Mutations in a minibinder designed against an archaeal ADP-ribose pyrophosphatase

The starting design was a helical minibinder of 76 residues, which sat with its first two helices against a largely aromatic surface of its target, an archaeal ADP-ribose pyrophosphatase. All structures and binding effects described here were computed, and none was tested by experiment.

Target sequence: MSDDWPVRSTKTEFECPWFSVGYDEVETPDGSTSEYYWVDRPQDALAIVAIDGNDLVMVEQYRPKLRKHFLECPGGHVEGNESFEEGAARELREETGLSADKFNHLTTYYPTATARYERAVVVAEELKKGESIPDDQEFINWQYVPVNEAFDIAMNAPTTGWTLTPLLIASKRGYI

Starting binder: SKRPGRDLLKEIVEEIREIAREFGISENAVAAVLMLLIKDDFGPVSEEEEEIPPEDLAKLTPEQIQEIKERFQEIL

Backbone model:
Amino acid sequence: MSDDWPVRSTKTEFECPWFSVGYDEVETPDGSTSEYYWVDRPQDALAIVAIDGNDLVMVEQYRPKLRKHFLECPGGHVEGNESFEEGAARELREETGLSADKFNHLTTYYPTATARYERAVVVAEELKKGESIPDDQEFINWQYVPVNEAFDIAMNAPTTGWTLTPLLIASKRGYI
Amino acid sequence: SKRPGRDLLKEIVEEIREIAREFGISENAVAAVLMLLIKDDFGPVSEEEEEIPPEDLAKLTPEQIQEIKERFQEIL
Repeated sequence: MSDDWPVRSTKTEFECPWFSVGYDEVETPDGSTSEYYWVDRPQDALAIVAIDGNDLVMVEQYRPKLRKHFLECPGGHVEGNESFEEGAARELREETGLSADKFNHLTTYYPTATARYERAVVVAEELKKGESIPDDQEFINWQYVPVNEAFDIAMNAPTTGWTLTPLLIASKRGYI
Repeated sequence: SKRPGRDLLKEIVEEIREIAREFGISENAVAAVLMLLIKDDFGPVSEEEEEIPPEDLAKLTPEQIQEIKERFQEIL
């Protein structure tokens, strides 16, 4: 690979509790200097491929900007000093009330080329109903979806990156 | 997506600052309103995540919140 492009300066332009925005002044190969904006967040995200036999745990999510309902993998973000597996266990429990005996972080990727925060894909296996769930606990709308149906949906119409990417990664790694 | 050649992040930061100055509110309050519009872009949304109620948001009237949302929707 060629040499990295020199960073002449960097500046955090804006920062709030939910994100920060800044730019680097970068010397490009043509000899010019340009501002390259980035966005960061304090917490990385994760998506969970939760497997029960030939079924997946999926959530129904209305996306108003797309005017559509989608079936997506459960997910959220890590908190504190959690690992991706610890965050996946917490998010799965919070969203569905389920636990799993096995979690495996498969990969982490950047959502876009401007993002400094990352998105992990975590597989959860050997699911079971969690214990000691408070009576007033509310969960999001979720269902079991057969793996073949999930792929038919993801491969034959546009979905968000919370469906196709986690499913393809889990499939490539042999889990589904 | 349909505005090639723009730096969207730069425009968002500039708009946050302009709104904060015009409304006499903190940049965090403006950013909190922006988060109402974009929170679903960061991942699956749970009902607990919809409760991002920063103290700054309480300073705004519903009409101000709607006006700020409309300003961001024109650039998003």

On binder helix 1, L9, V13 and I16 covered a patch formed by target F14, V21 and Y37 to V39, while binder R17 made a salt bridge with target E13. Helix 2 laid A31, A32, L34 and M35 over the region of target W18 and F19. The binder loop that followed reached target Q61, R63, G75 and W162, and helix 3 touched target W18 through I52. Each variant was made from, and compared with, the best binder so far, called the parent.

K10P/P44F had far lower predicted affinity than the starting design. Binder K10 had rested on target Y37, and binder P44 on target G75 and W162, but the variant could not be placed reliably. Proline may have disrupted helix 1, or phenylalanine may have been too bulky for the loop's site.

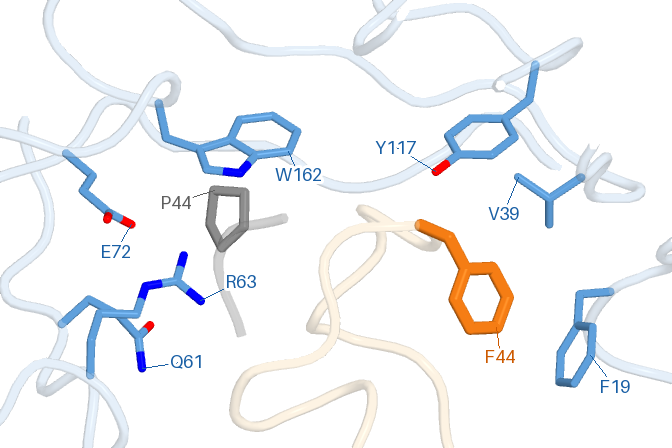
P44F overlaid on the parent's pose near target R63, Y117 and W162, with the old side chain gray, the new one orange and target residues blue. These views use one predicted model apiece and draw its polar contacts as dashes; the text goes by what most predictions agree on, which may be fewer bonds.

G43D/P44F lowered predicted affinity. The binder shifted, and neither new residue held a stable contact. Binder G43 and D40 had both made backbone hydrogen bonds to target R63, and these were lost, along with the packing of binder F42 on target R41 and Y117. Glycine and proline favor unusual backbone shapes, which this loop may have needed.

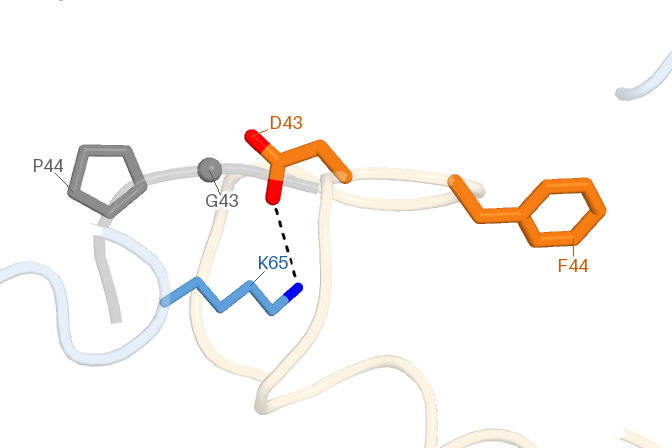
G43D/P44F near target K65, with the parent overlaid on the variant's pose.

With R17K/L37E, predicted affinity was essentially unchanged, and the parent was kept. Binder K17 only grazed target E13, giving up arginine's salt bridge and hydrogen bond, so that pairing appeared dispensable. Binder E37 kept the hydrogen bond to target K65, which came from the backbone and did not require leucine.

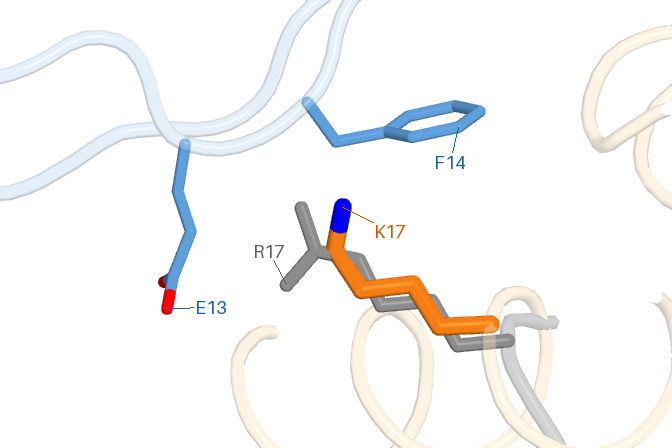
R17K beside target E13 and F14.

Predicted affinity was far lower for D7Q/A31I/E48K, which had no dependable pose. In the parent, binder A31 fitted against target F14, C16 and W18, binder D7 touched target Y37, and binder E48 had no regular partner. A branched isoleucine crowding the alanine's space was a plausible cause, though it was not tested alone.

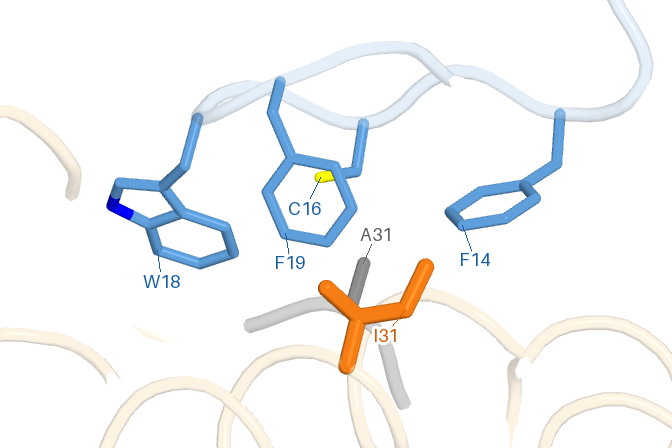
A31I among target F14, C16, W18 and F19.

I52T/P54A left predicted affinity about level and was not carried forward. Threonine lost the contact that binder I52 had made with target W18, while binder position 54 had no lasting contact before or after. The isoleucine's packing therefore seemed to contribute little in this parent.

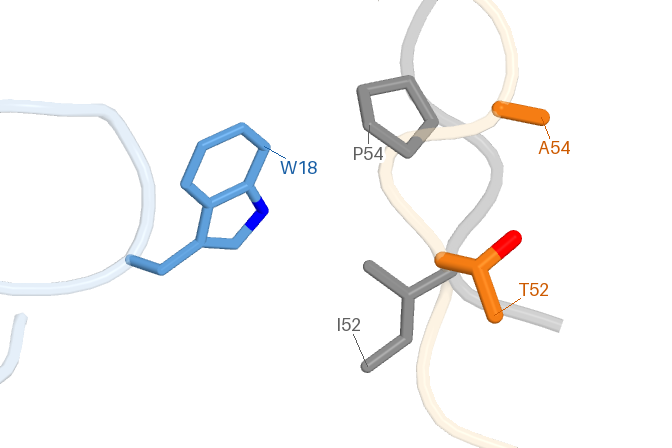
I52T/P54A near target W18.

R17F/V45I gave much lower predicted affinity, and its placement was uncertain. Phenylalanine could not reproduce the charge pairing of binder R17 with target E13, although that pairing had already been lost once without penalty. An aromatic ring might have fitted poorly there, or isoleucine might have disturbed the backbone hydrogen bond from binder V45 to target Q61.

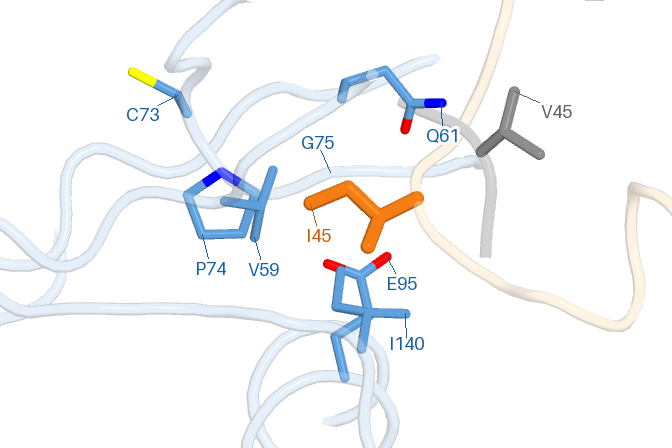
V45I overlaid on the parent's pose near target V59, Q61, P74 and I140.

For I38L/G43D/P44F, predicted affinity was lower. Binder position 38 lost a marginal contact with target K65, binder D43 found no steady partner, and binder F44 only brushed target V39 and Y117. As with G43D/P44F alone, the binder moved and its F42 came away from target R41 and Y117, suggesting that the loop mutations were again responsible.

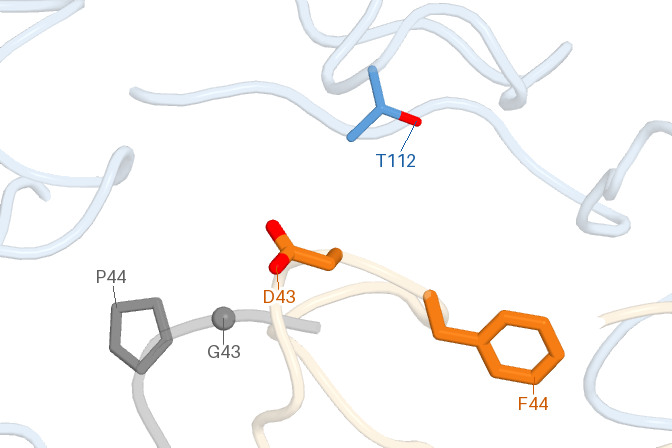
G43D/P44F near target T112, with the parent overlaid on the variant's pose.

R17K/V45M made no appreciable difference to predicted affinity, so the parent stayed. Binder K17 kept a hydrogen bond to the backbone of target E13, without the salt bridge. Binder M45 exchanged valine's backbone hydrogen bond to target Q61 for packing against target V59, P74, G75, E95 and I140. Touching more of the target was not enough to improve the design.

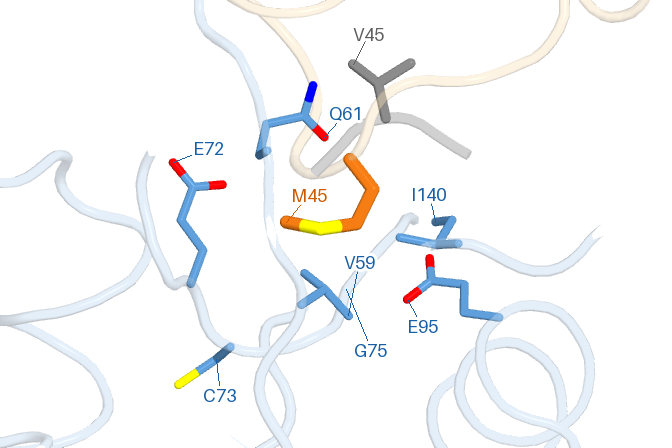
V45M among target V59, Q61, G75, E95 and I140.

K10E/G43E/P44F sharply lowered predicted affinity. Binder E10 still lay on target Y37 but brought a negative charge close to target E35. Binder E43 gained a salt bridge with target R119, yet the backbone hydrogen bonds from binder positions 40 and 43 to target R63 were gone, and binder F44 scarcely reached target R41. Repulsion and a poorly seated loop probably outweighed the new charge pair.

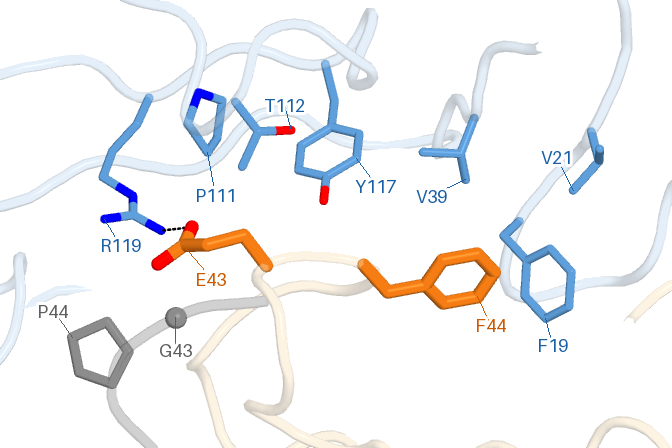
G43E/P44F near target V39, Y117 and R119, with the parent overlaid on the variant's pose.

F42L/P53M/D56Q had higher predicted affinity and became the parent. Binder P53 and D56 had made no stable contacts, whereas M53 and Q56 both lay against target W18, whose broad ring suits long, uncharged side chains. Binder L42 kept target R41 but lost target Y117. Elsewhere, binder N28 met target P17, and binder P44 and E49 gained backbone hydrogen bonds to target R41 and W18, respectively, while binder D40 let go of target R63 and binder P44 of target G75. Fuller coverage of the tryptophan was a likely source of the gain, but the three mutations were not separated.

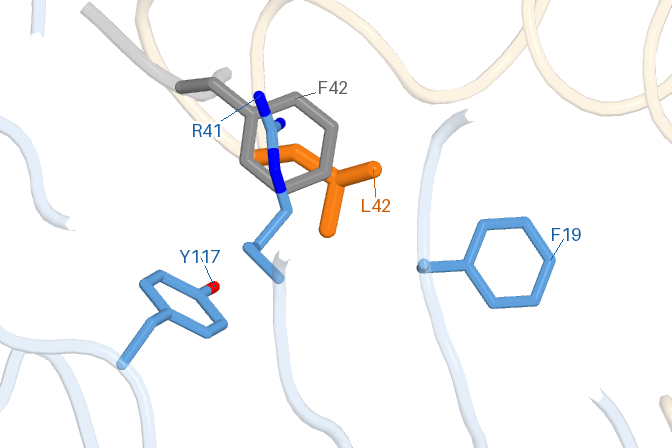
F42L beside target F19, R41 and Y117.

Against this new parent, A31D/E49V showed far lower predicted affinity, with no trustworthy pose. Aspartate put a charge at binder position 31, where alanine had faced a mostly nonpolar surface. Valine could not keep the salt bridge to target R41 made by binder E49, which had also packed and hydrogen-bonded with target W18. Either change could have accounted for the loss.

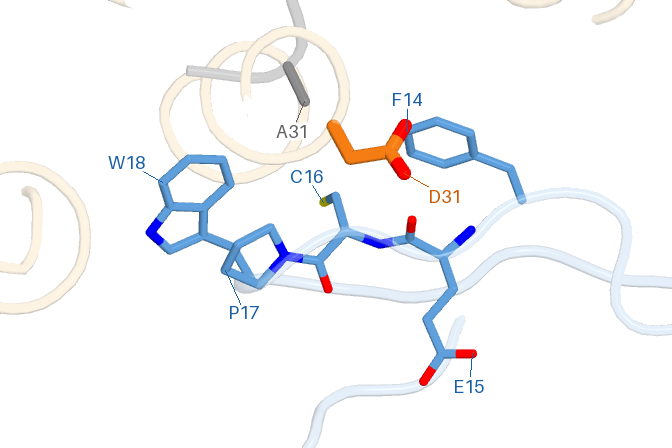
A31D overlaid on the parent's pose near target F14, C16 and W18.

Predicted affinity also dropped steeply with D7P/I16R/E27H, for which no reliable arrangement emerged. Binder I16 and E27 had both leaned on target F14, and binder D7 on target Y37. Arginine in place of a compact hydrophobic residue may have spoiled the fit around the target's phenylalanine, and proline may have strained helix 1.

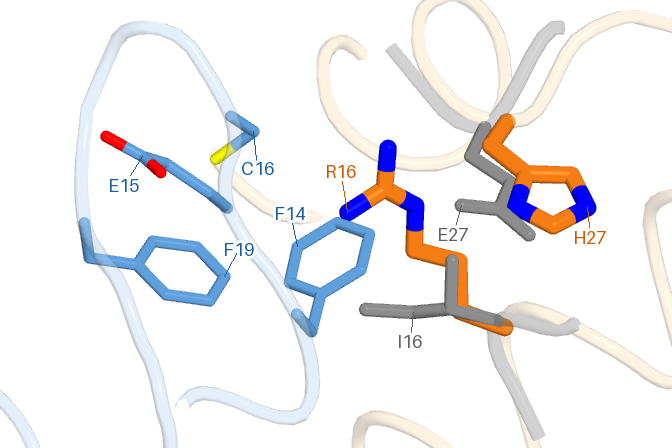
I16R/E27H overlaid on the parent's pose near target F14, E15 and C16.

M35L/V45E came out far lower in predicted affinity. Binder M35 had spanned target W18 and F19, but the shorter leucine reached only the tryptophan. Binder E45, like valine in this parent, merely skimmed target R41 and H77, and binder E47 now approached the like charge of target E79. Lost packing and repulsion may have outweighed new backbone hydrogen bonds from binder L42 and G43 to target R41.

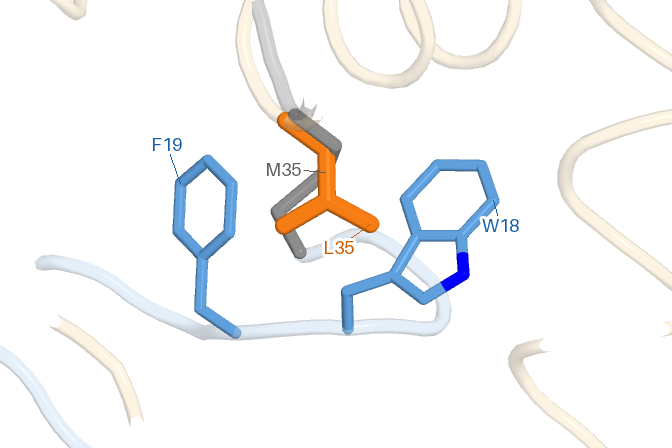
M35L against target W18 and F19.

With A32Y/P44M, predicted affinity was much lower. Binder Y32 still touched target W18, but the pose shifted. Binder M44 lay against target R41, without proline's backbone hydrogen bond to it or its packing on target G76 and W162. Binder M35 also lost target F19, and binder E49 lost target W18. Either larger side chain could have displaced the binder, and new contacts from its L42 and V45 evidently did not compensate.

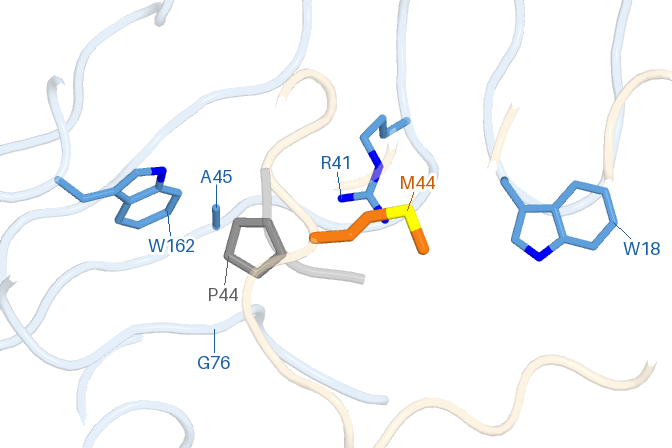
P44M among target R41, A45, G76 and W162.

E11D/R17F/L42F led to far lower predicted affinity and could not be positioned with confidence. Binder E11 had lacked a steady contact, binder R17 had paired with target E13, and binder L42 had rested on target R41. Since L42F restored a starting residue and R17F had appeared in another large loss, suspicion fell mainly on R17F, without proof.

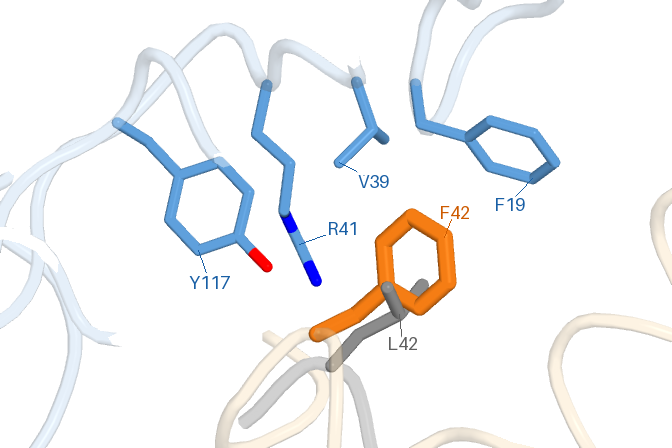
L42F near target F19, V39, R41 and Y117.

L42F/V45I raised predicted affinity and was kept. Where leucine had packed only on target R41, binder F42 also met target F19, V39 and Y117 and made a backbone hydrogen bond to target R119. Binder I45 had only the faint contacts with target R41 and H77 that valine had made. The contacts thus pointed to the aromatic ring filling its site better, although neither mutation was tested alone. Both had earlier accompanied R17F, which strengthened the case against that mutation.

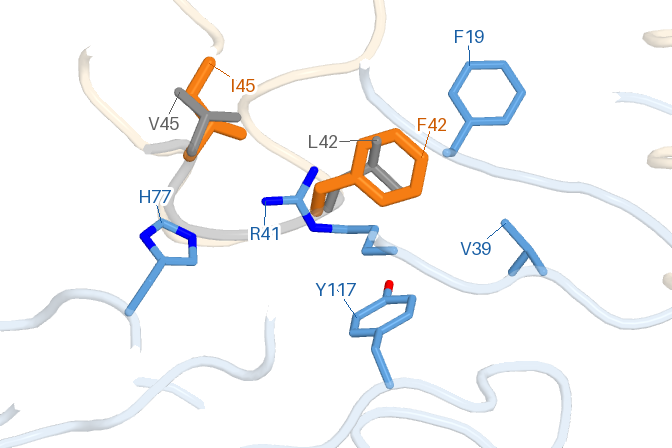
L42F/V45I among target F19, V39, R41, H77 and Y117.

This variant was the best overall, with a confidently modeled interface and far higher predicted affinity than the starting design. Because position 42 had returned to phenylalanine, its net mutations were V45I/P53M/D56Q.

Final binder: SKRPGRDLLKEIVEEIREIAREFGISENAVAAVLMLLIKDDFGPISEEEEEIMPEQLAKLTPEQIQEIKERFQEIL

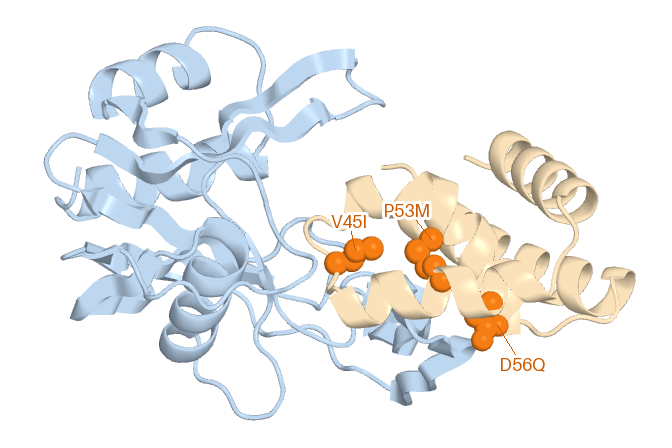
The final complex, with the target pale blue, the binder pale orange and side chains that differ from the start as orange spheres.

Taken together, the predictions favored a binder that covered the target's aromatic residues closely. Hydrophobic binder L9, V13 and I16 carried the interface around target F14, V21 and Y37. Around target W18 and F19, the preferred binder had small alanines at 31 and 32, leucine at 34 and a methionine at 35 long enough to span both rings, with M53 and Q56 adding cover from helix 3. It also had an aromatic ring at 42, an intact G43 and P44 seating the loop against target W162, and E49 paired with target R41. Binder position 17 accepted arginine or lysine, and position 45 accepted valine, isoleucine or methionine in at least one setting each.

The predictions disfavored variants with proline in binder helix 1, bulk or charge at 31, large residues at 32 or 44, arginine at 16, phenylalanine at 17, or acidic residues at 10, 43 or 45. Each of these came with other mutations, so they are best treated as likely liabilities.